A protein surface that mixes nonpolar side chains, charges and exposed backbone poses a problem of compensation: a binder that strips water from it must fit the nonpolar parts closely and give the buried polar groups new partners. Here that surface belongs to a TOBE domain-containing protein from Streptomyces, possibly a single domain of it, and the binder is a 120-residue nanobody.

Target: MYVTHDQAEVMSLSDRIAVFMHGRLQQVGTPTEIYETPATPEVAGFIGRCNLLEGRVDSTEGETVQVELAKTGQRLRVAGVCSAGSSATVGLRSERITLTDRADAPHDGAVNVLRARIEQCSYTGARFEYELSVGGLRVHAESPVRHTDGEINLIIRPDDCLLFPAQV

Starting nanobody: QVQLQESGGGLVQPGGSLRLSCAASGSIFNILGMGWYRQAPGKQREQVATIYATGSTNYADSVKGRFTISRDNAKNTVYLQMNSLKPEDTAVYYCNAKRRGYRNRVESSWGQGTQVTVSS

Predicted complex (target, then binder):
């Protein structure tokens, strides 16, 4: 089915779809590719639930970068390549964030651990949805289980992060 | 998934110039950076120049001030302008592209290489 309007358009062509935004081609791929590897923050935000966090790349090491989040100053390790000093948006799919009540969250450097406060919890019949505050930054996450109110740890793998450099 | 086609290599005298081109095709979305590496006989492949999706560039110390990397987005092509060439620049030059693949893996694609020979 083909739907046309000013914001976004999706066109199906065999097993591939094309996403247009404001008349400009943004991405062509299978539905899985577009969902899992969106080419732009606009595509990521259009399809599914994705937190978009602004930051700056402050260091690089191999195929991993460290991004300092603009609002909180907290750092995330993100898989990808980008020059240090670049502005970037980090995308976090709500279902890729792991929540844990445990005070002894891993510190081996393999994952990111962010401290958050639970501000709202909703039950959808299948999962719990959380609105969280990470140093004042609003983050949405999903969990199959109910967590104790108050403070909680977010566990985020570097390769579950999407990296969108600011320059186009 | 990304195909890279290099061109522009050849034989040149010391002090001369060459311009390498690398055209990308195939799965060109999600490219994080493209660049050039080189390998001289008996040596390991080394990074020469990279241009990132942001437009930012990075150069090896041995080529700074002499080489310039640039990009033509309409043609999905990256260029390496090599000036003031020295015999030590003699190598096979490989184009490289890094993209974000499935599960956010960084995937490298390589060209077949183009020979640059600097000799009198």
């Amino acid at each position: 089915m083909y739907v046309t309007h000013d914001q976004a358009e999706v066109m199906s062509l065999s097993d591939r779809i094309a996403v247009f935004m404001h008349g400009r081609l943004q991405q062509v791929g299978t539905p899985t590719e577009i969902y899992e590897t969106p080419a732009t923050p606009e595509v990521a935000g259009f399809i599914g639930r994705c937190n978009l966090l602004e930051g700056r790349v402050d260091s690089t090491e191999g195929e991993t970068v460290q991004v300092e989040l603009a609002k909180t100053g907290q750092r995330l390790r993100v898989a990808g390549v980008c020059s240090a000093g670049s502005s970037a948006t980090v995308g976090l799919r709500s279902e890729r964030i792991t929540l844990t009540d445990r005070a002894d969250a891993p510190h081996d450097g393999a994952v990111n651990v962010l401290r958050a406060r639970i501000e709202q919890c909703s039950y959808t019949g299948a999962r719990f949805e959380y609105e969280l505050s990470v140093g004042g930054l609003r983050v949405h996450a999903e969990s199959p289980v109910r967590h104790t109110d108050g403070e909680i740890n977010l566990i985020i793998r570097p390769d579950d992060c999407l990296l969108f450099p600011a320059q186009v | 998934q990304v195909q890279l086609q290099e061109s522009g290599g050849g034989l040149v005298q010391p002090g001369g110039s060459l311009r390498l081109s690398c055209a990308a095709s195939g799965s060109i979305f999600n490219i994080l950076g493209m660049g050039w590496y080189r390998q001289a006989p008996g040596k390991q492949r080394e990074q020469v120049a990279t241009i990132y999706a942001t437009g930012s560039t990075n150069y090896a110390d041995s080529v700074k001030g002499r080489f310039t990397i640039s990009r033509d987005n309409a043609k999905n092509t990256v260029y390496l302008q090599m000036n003031s060439l020295k015999p030590e620049d003699t190598a096979v030059y490989y184009c490289n592209a890094k993209r974000r693949g499935y599960r956010n893996r960084v995937e490298s694609s390589w060209g077949q290489g183009t020979q640059v020979t600097v000799s009198s």

All structures and binding effects described here are predicted by computation, and none is measured. Residues are numbered sequentially along each chain, not by an antibody scheme. Mutations are always in the nanobody, and each mutant is built on and compared with the baseline, the best design so far. The starting nanobody has no well-defined binding mode.

The first mutant, A53Y in CDR2 with R100W in CDR3, is predicted to diminish binding. Both mutations add aromatic surface, but the nanobody still cannot be placed reliably, so no contact explains the loss.

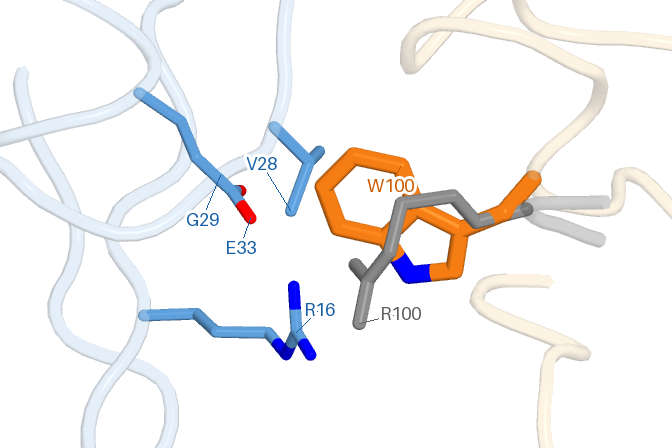
R100W near target R16, V28 and E33, with the old binder overlaid on the new pose, the old side chain in gray, the new in orange and target residues in blue. Dashes in these pictures mark polar contacts in a single prediction; the discussion ignores those that don't recur across predictions.

Pairing S56D in CDR2 with R100Q in CDR3 leaves predicted binding essentially unchanged. A defined pose does emerge: D56 hydrogen-bonds to target S83 and S86, and Q100 to the backbone of target C161. Plausible hydrogen bonds need not yield a net gain, and the baseline stands.

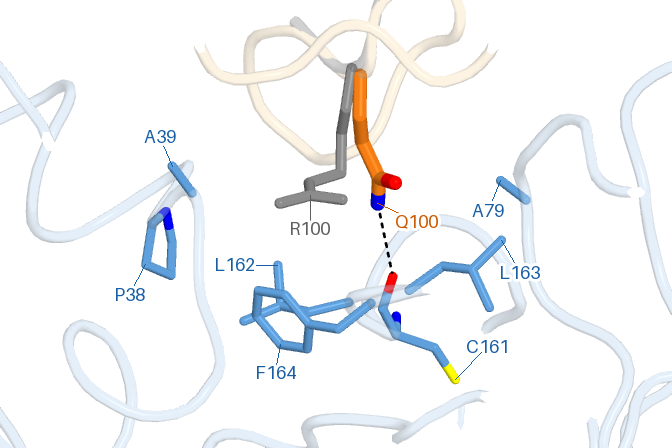
R100Q beside target P38, A39 and C161 through F164.

T54I in CDR2, together with Y102P and V106A in CDR3, is predicted to diminish binding. Proline restricts a loop and alanine removes bulk, but without a dependable pose before or after, the cause remains open.

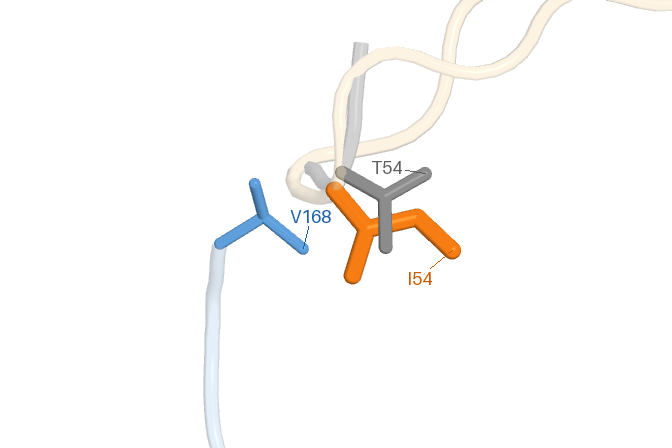
T54I near target V168, with the old binder overlaid on the new pose.

Y52R, alone in CDR2, is predicted to diminish binding. The position appears to prefer an aromatic ring to a flexible cation, although neither design is placed well enough to show why.

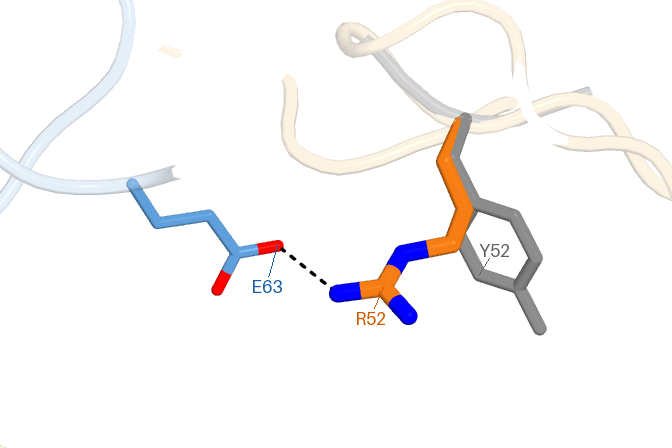
Y52R near target E63, with the old binder overlaid on the new pose.

Combining F29Y and L32R in CDR1 with N104K in CDR3 is predicted to diminish binding. The mutant gains a hydroxyl and two positive charges, yet its orientation stays unresolved and offers no structural explanation.

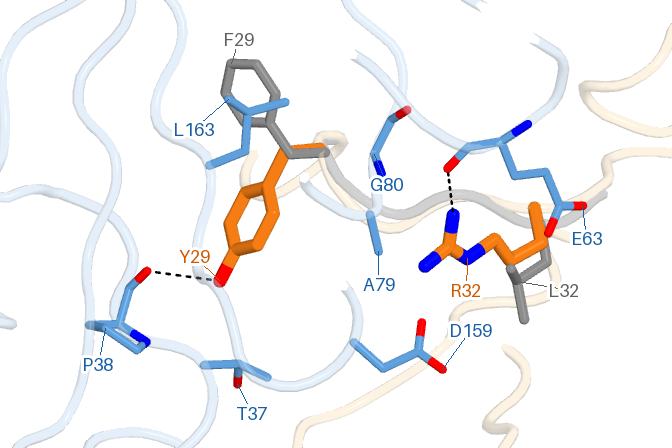
F29Y and L32R near target T37, E63 and D159, with the old binder overlaid on the new pose.

G33A in CDR1 with S56D in CDR2 is predicted to boost binding greatly, and this mutant becomes the baseline. The nanobody now has a defined pose, in which A33 grazes target V81 while D56 rests against target S83 and hydrogen-bonds to it and to target S86. A carboxylate is a good acceptor for serine's donors, and alanine may steady the loop by restricting its backbone. Since S56D brought no gain alongside R100Q, either G33A matters here or R100Q masked a benefit there.

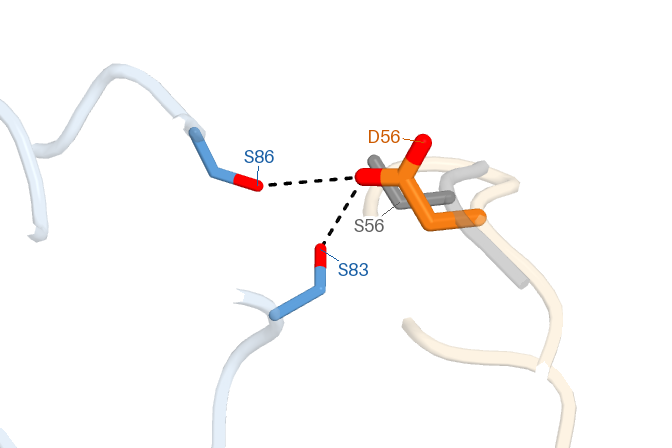
S56D with target S83 and S86.

On this baseline, L32F in CDR1 with A53P in CDR2 is predicted to diminish binding sharply. L32 lies against target G80, V81 and P165, whereas F32 keeps no stable contact. Position 53 trades a light touch on target Q167 and V168 for packing against target V81 and C82 and a hydrogen bond from its backbone to target S83. These contacts belong to a different pose and apparently fail to repay what is lost.

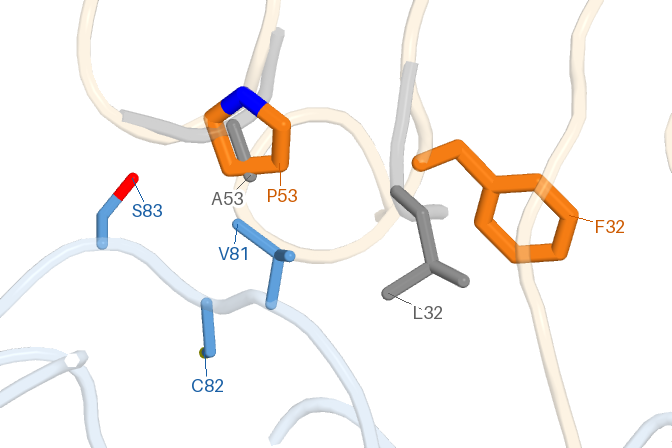
A53P and L32F near target V81, C82 and S83, with the old binder overlaid on the new pose.

The mutant carrying F29S in CDR1 and Y102V in CDR3 is predicted to diminish binding greatly. The F29 ring covers target Q26, Q27, V28 and A39, and serine holds none of them. Position 102 only skims the target with either side chain, so the missing ring is the likelier cause. A new contact between nanobody N104 and target L162 does not compensate.

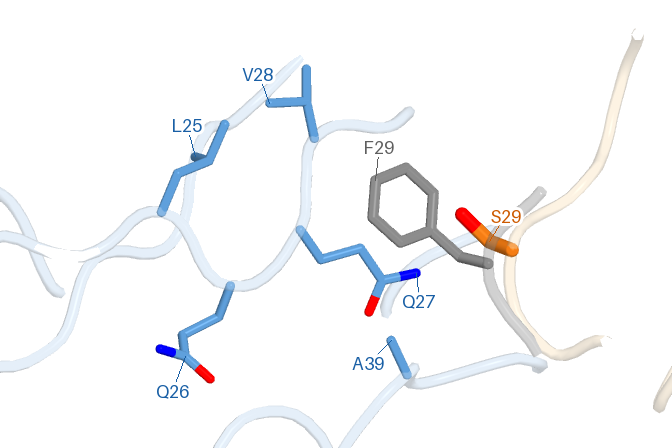
F29S beside target L25 through V28 and A39.

Together, T54F in CDR2 and Y102T and N104D in CDR3 are predicted to diminish binding severely. In the baseline, T54 meets target P165, Y102 brushes target T37, and N104 hydrogen-bonds to the backbone of target D159 and C161. The mutant has no reliable pose. Aspartate lacks the amide donor of asparagine and may be repelled by target D159, though crowding by F54 could also contribute.

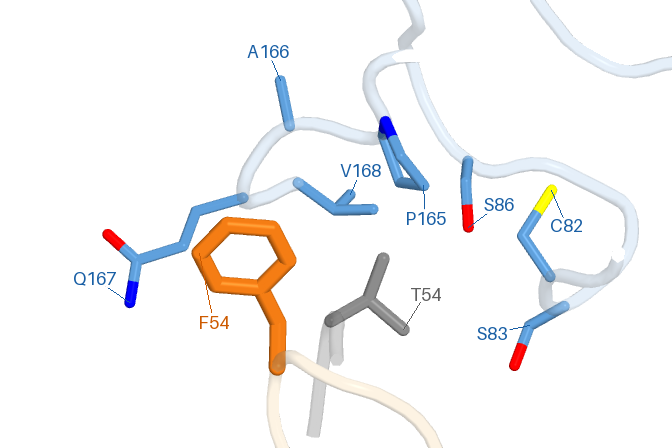
T54F near target C82, S83 and P165 through V168.

S27D in CDR1 makes no appreciable difference to predicted binding and is not kept. Neither side chain holds a target contact, which probably explains why the charge is tolerated. Nanobody N30 loses its packing against target A39 at little apparent cost.

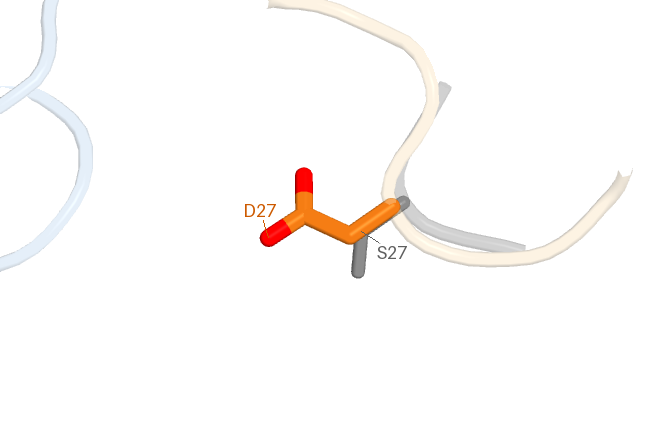
S27D, with no target residue close enough to draw.

Introducing A33W in CDR1 and Y52W in CDR2 is predicted to diminish binding greatly. A33 already reaches target V81, and Y52 sits against target C82 and S83. With two indoles the defined pose disappears, suggesting too little room for both along this stretch.

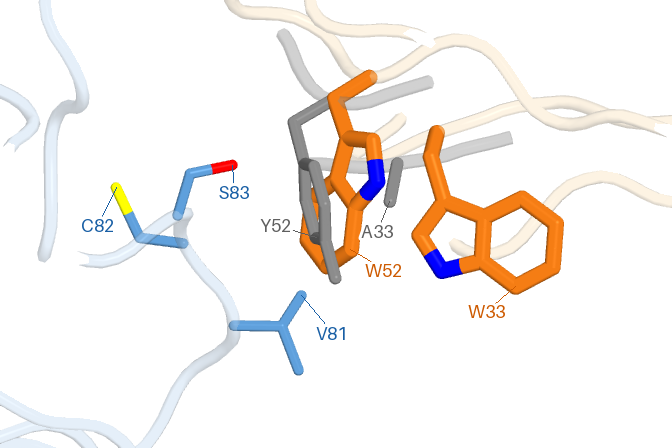
Y52W and A33W with target V81, C82 and S83.

F29S, A53L and V106N, one in each CDR, are predicted to diminish binding steeply. L53 improves on alanine's glancing contact by packing against target P165 and Q167. N106 gives up valine's contacts with target G80 and V81 but stays against target E63 and hydrogen-bonds to its backbone, while nanobody N104 shifts its packing from target D159 to L162. S29 merely grazes target Q27 and A39. Both mutants containing F29S fare badly, which points to the ring without isolating it.

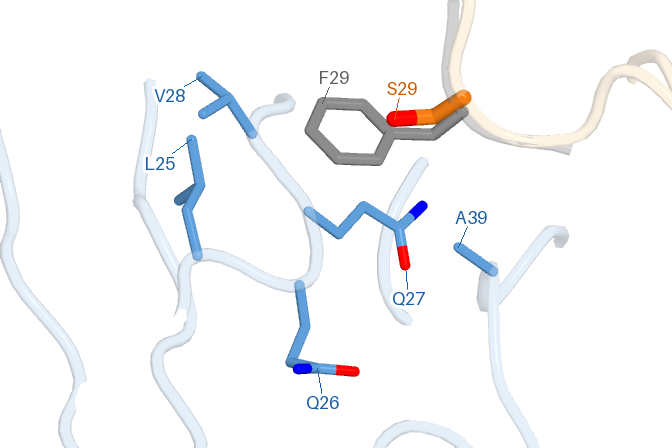
F29S in the triple mutant, beside target L25 through V28 and A39.

R99Y in CDR3 is predicted to boost binding and joins the baseline. Neither residue makes a lasting target contact, so the effect is presumably indirect, perhaps through loop shape or the removal of a charge. Nanobody R100 now packs against target T37, and nanobody N30 replaces its hydrogen bond to that threonine's backbone with another to the same residue. Meanwhile N30 leaves target A39, and nanobody L32 leaves target P165.

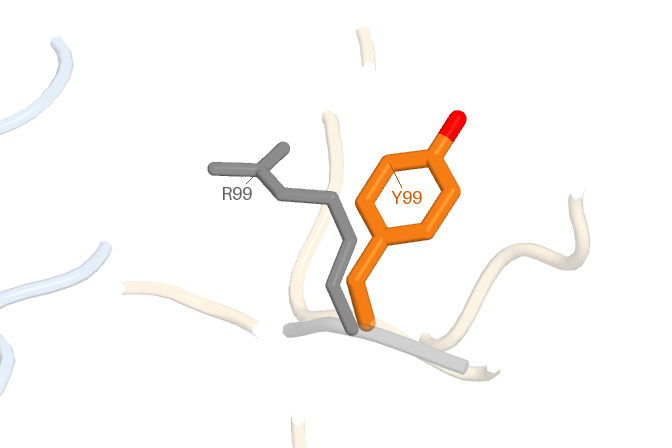
R99Y, with no target residue close enough to draw.

Y52N in CDR2 with R103D in CDR3 is predicted to diminish binding greatly. R103 lies near target R96, so reversing its charge looks attractive on electrostatic grounds. However, Y52N removes a ring that spans target V81, C82 and S83, and the mutant can no longer be placed with confidence. Lost packing may outweigh any relief of repulsion, but the two effects are not separated.

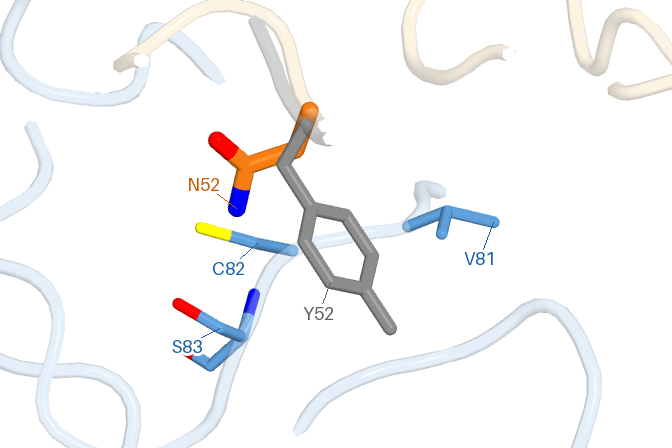
Y52N near target V81, C82 and S83, with the mutant overlaid on the earlier pose.

The adjacent CDR2 mutations Y52F, A53T and T54P are predicted to boost binding, and all three are carried forward. F52 retains target V81 and C82, and T53, like alanine, only brushes target Q167. P54 keeps threonine's contact with target P165, adds target Q167, and forms a backbone-to-backbone hydrogen bond with target V168. Proline may hold the loop in a shape that presents its carbonyl, though the gain belongs to the set. It comes despite nanobody positions 52 and 56 losing their packing against target S83, and L32 losing target G80.

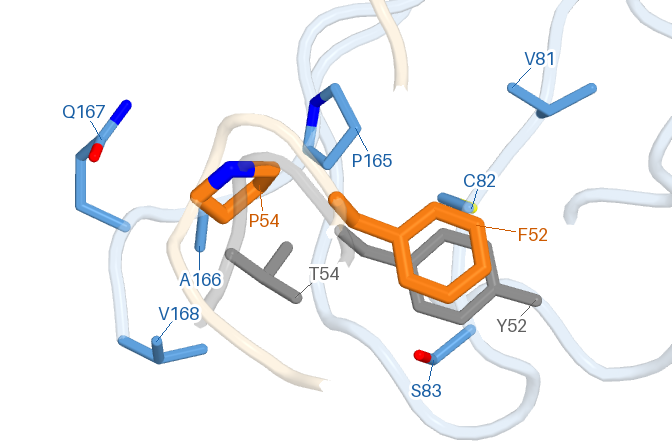
T54P and Y52F with target V81 through S83 and P165 through V168.

F52Q in CDR2 with N104Y in CDR3 is predicted to diminish binding severely. The first removes the ring from target V81 and C82, the second replaces the residue bonded to the backbone of target D159 and C161, and the pose becomes uncertain. Either change could be responsible.

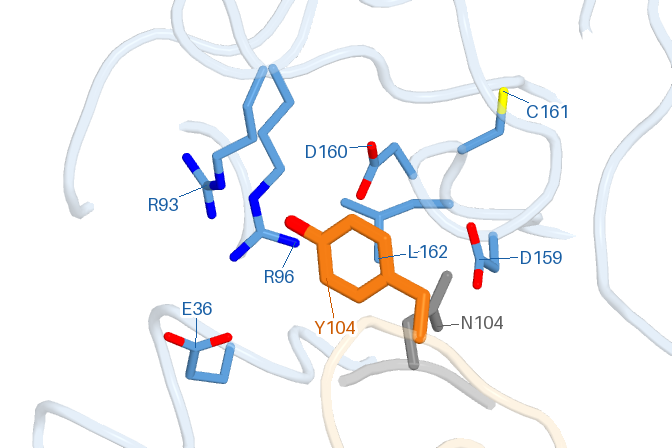
N104Y among target R96, D159, D160 and C161.

Two histidines in CDR3, N104H and V106H, are predicted to diminish binding. H104 loses asparagine's hydrogen bonds and scarcely reaches target D159, while H106 abandons valine's packing against target E63 and G80. Elsewhere in the nanobody, L32 and P54 gain contacts as F29 and R100 lose some. The imidazoles seem a poorer fit than the smaller amide and aliphatic groups.

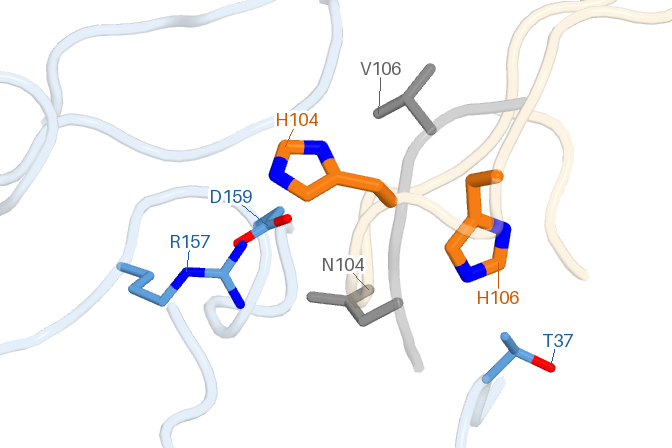
N104H and V106H near target T37, R157 and D159, with the old binder overlaid on the new pose.

F29I in CDR1 is predicted to diminish binding greatly. Phenylalanine lies across target L25, Q26, Q27 and V28, whereas isoleucine packs only against target A39. This single mutation isolates the position and suggests that hydrophobicity is not enough: the strand appears to need the reach and flat face of a ring, consistent with both F29S mutants.

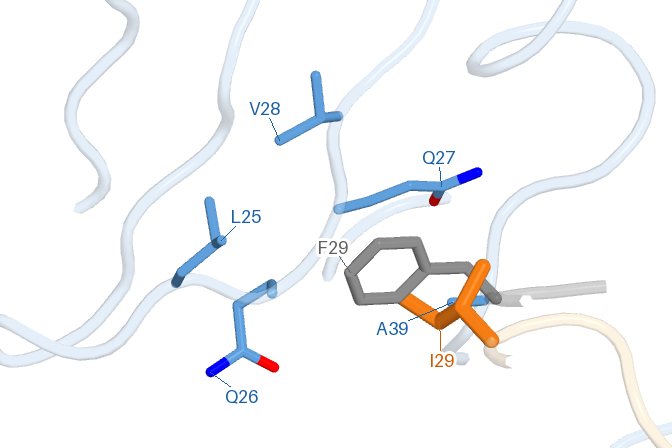
F29I beside target L25 through V28 and A39.

The best design therefore carries G33A, Y52F, A53T, T54P, S56D and R99Y. It has a confidently modelled interface and is predicted to bind far better than the starting nanobody.

Final nanobody: QVQLQESGGGLVQPGGSLRLSCAASGSIFNILAMGWYRQAPGKQREQVATIFTPGDTNYADSVKGRFTISRDNAKNTVYLQMNSLKPEDTAVYYCNAKYRGYRNRVESSWGQGTQVTVSS

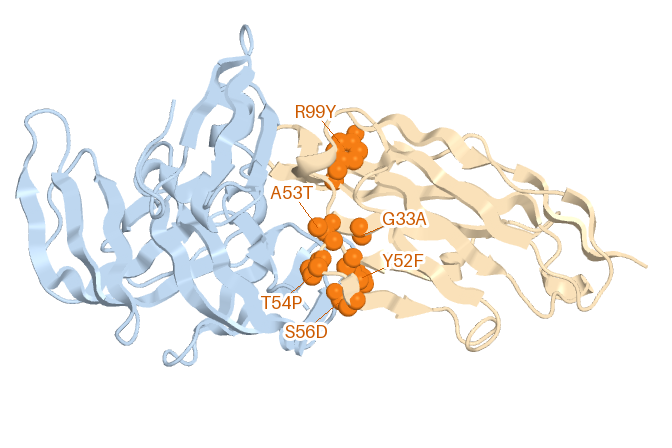
The final complex, with the target in pale blue, the nanobody in pale orange and side chains that differ from the start as orange spheres.

For this target, the predictions favor closely fitted nonpolar contacts supported by hydrogen bonds. The clearest preference is phenylalanine at nanobody position 29, against the target strand from L25 to V28. On evidence mostly from combined mutations, they also favor leucine at 32 and a phenyl ring at 52 around target V81, a small alanine at 33, proline at 54 against the target's C-terminal tail, and a compact valine at 106. Tyrosine at 99 appears to help indirectly.

The favored polar residues are aspartate at 56, facing target S83, and asparagine at 104, bonded to the backbone of target D159 and C161. The final model also pairs nanobody N30 with target T37, nanobody R100 with the backbone of target L163, and nanobody K98 with target E63 in a salt bridge, though none of these is tested alone. The predictions argue against removing the rings at 29 and 52 and, less directly, against adding bulk at 32, 33 or 52 or replacing N104 with a charged or aromatic residue.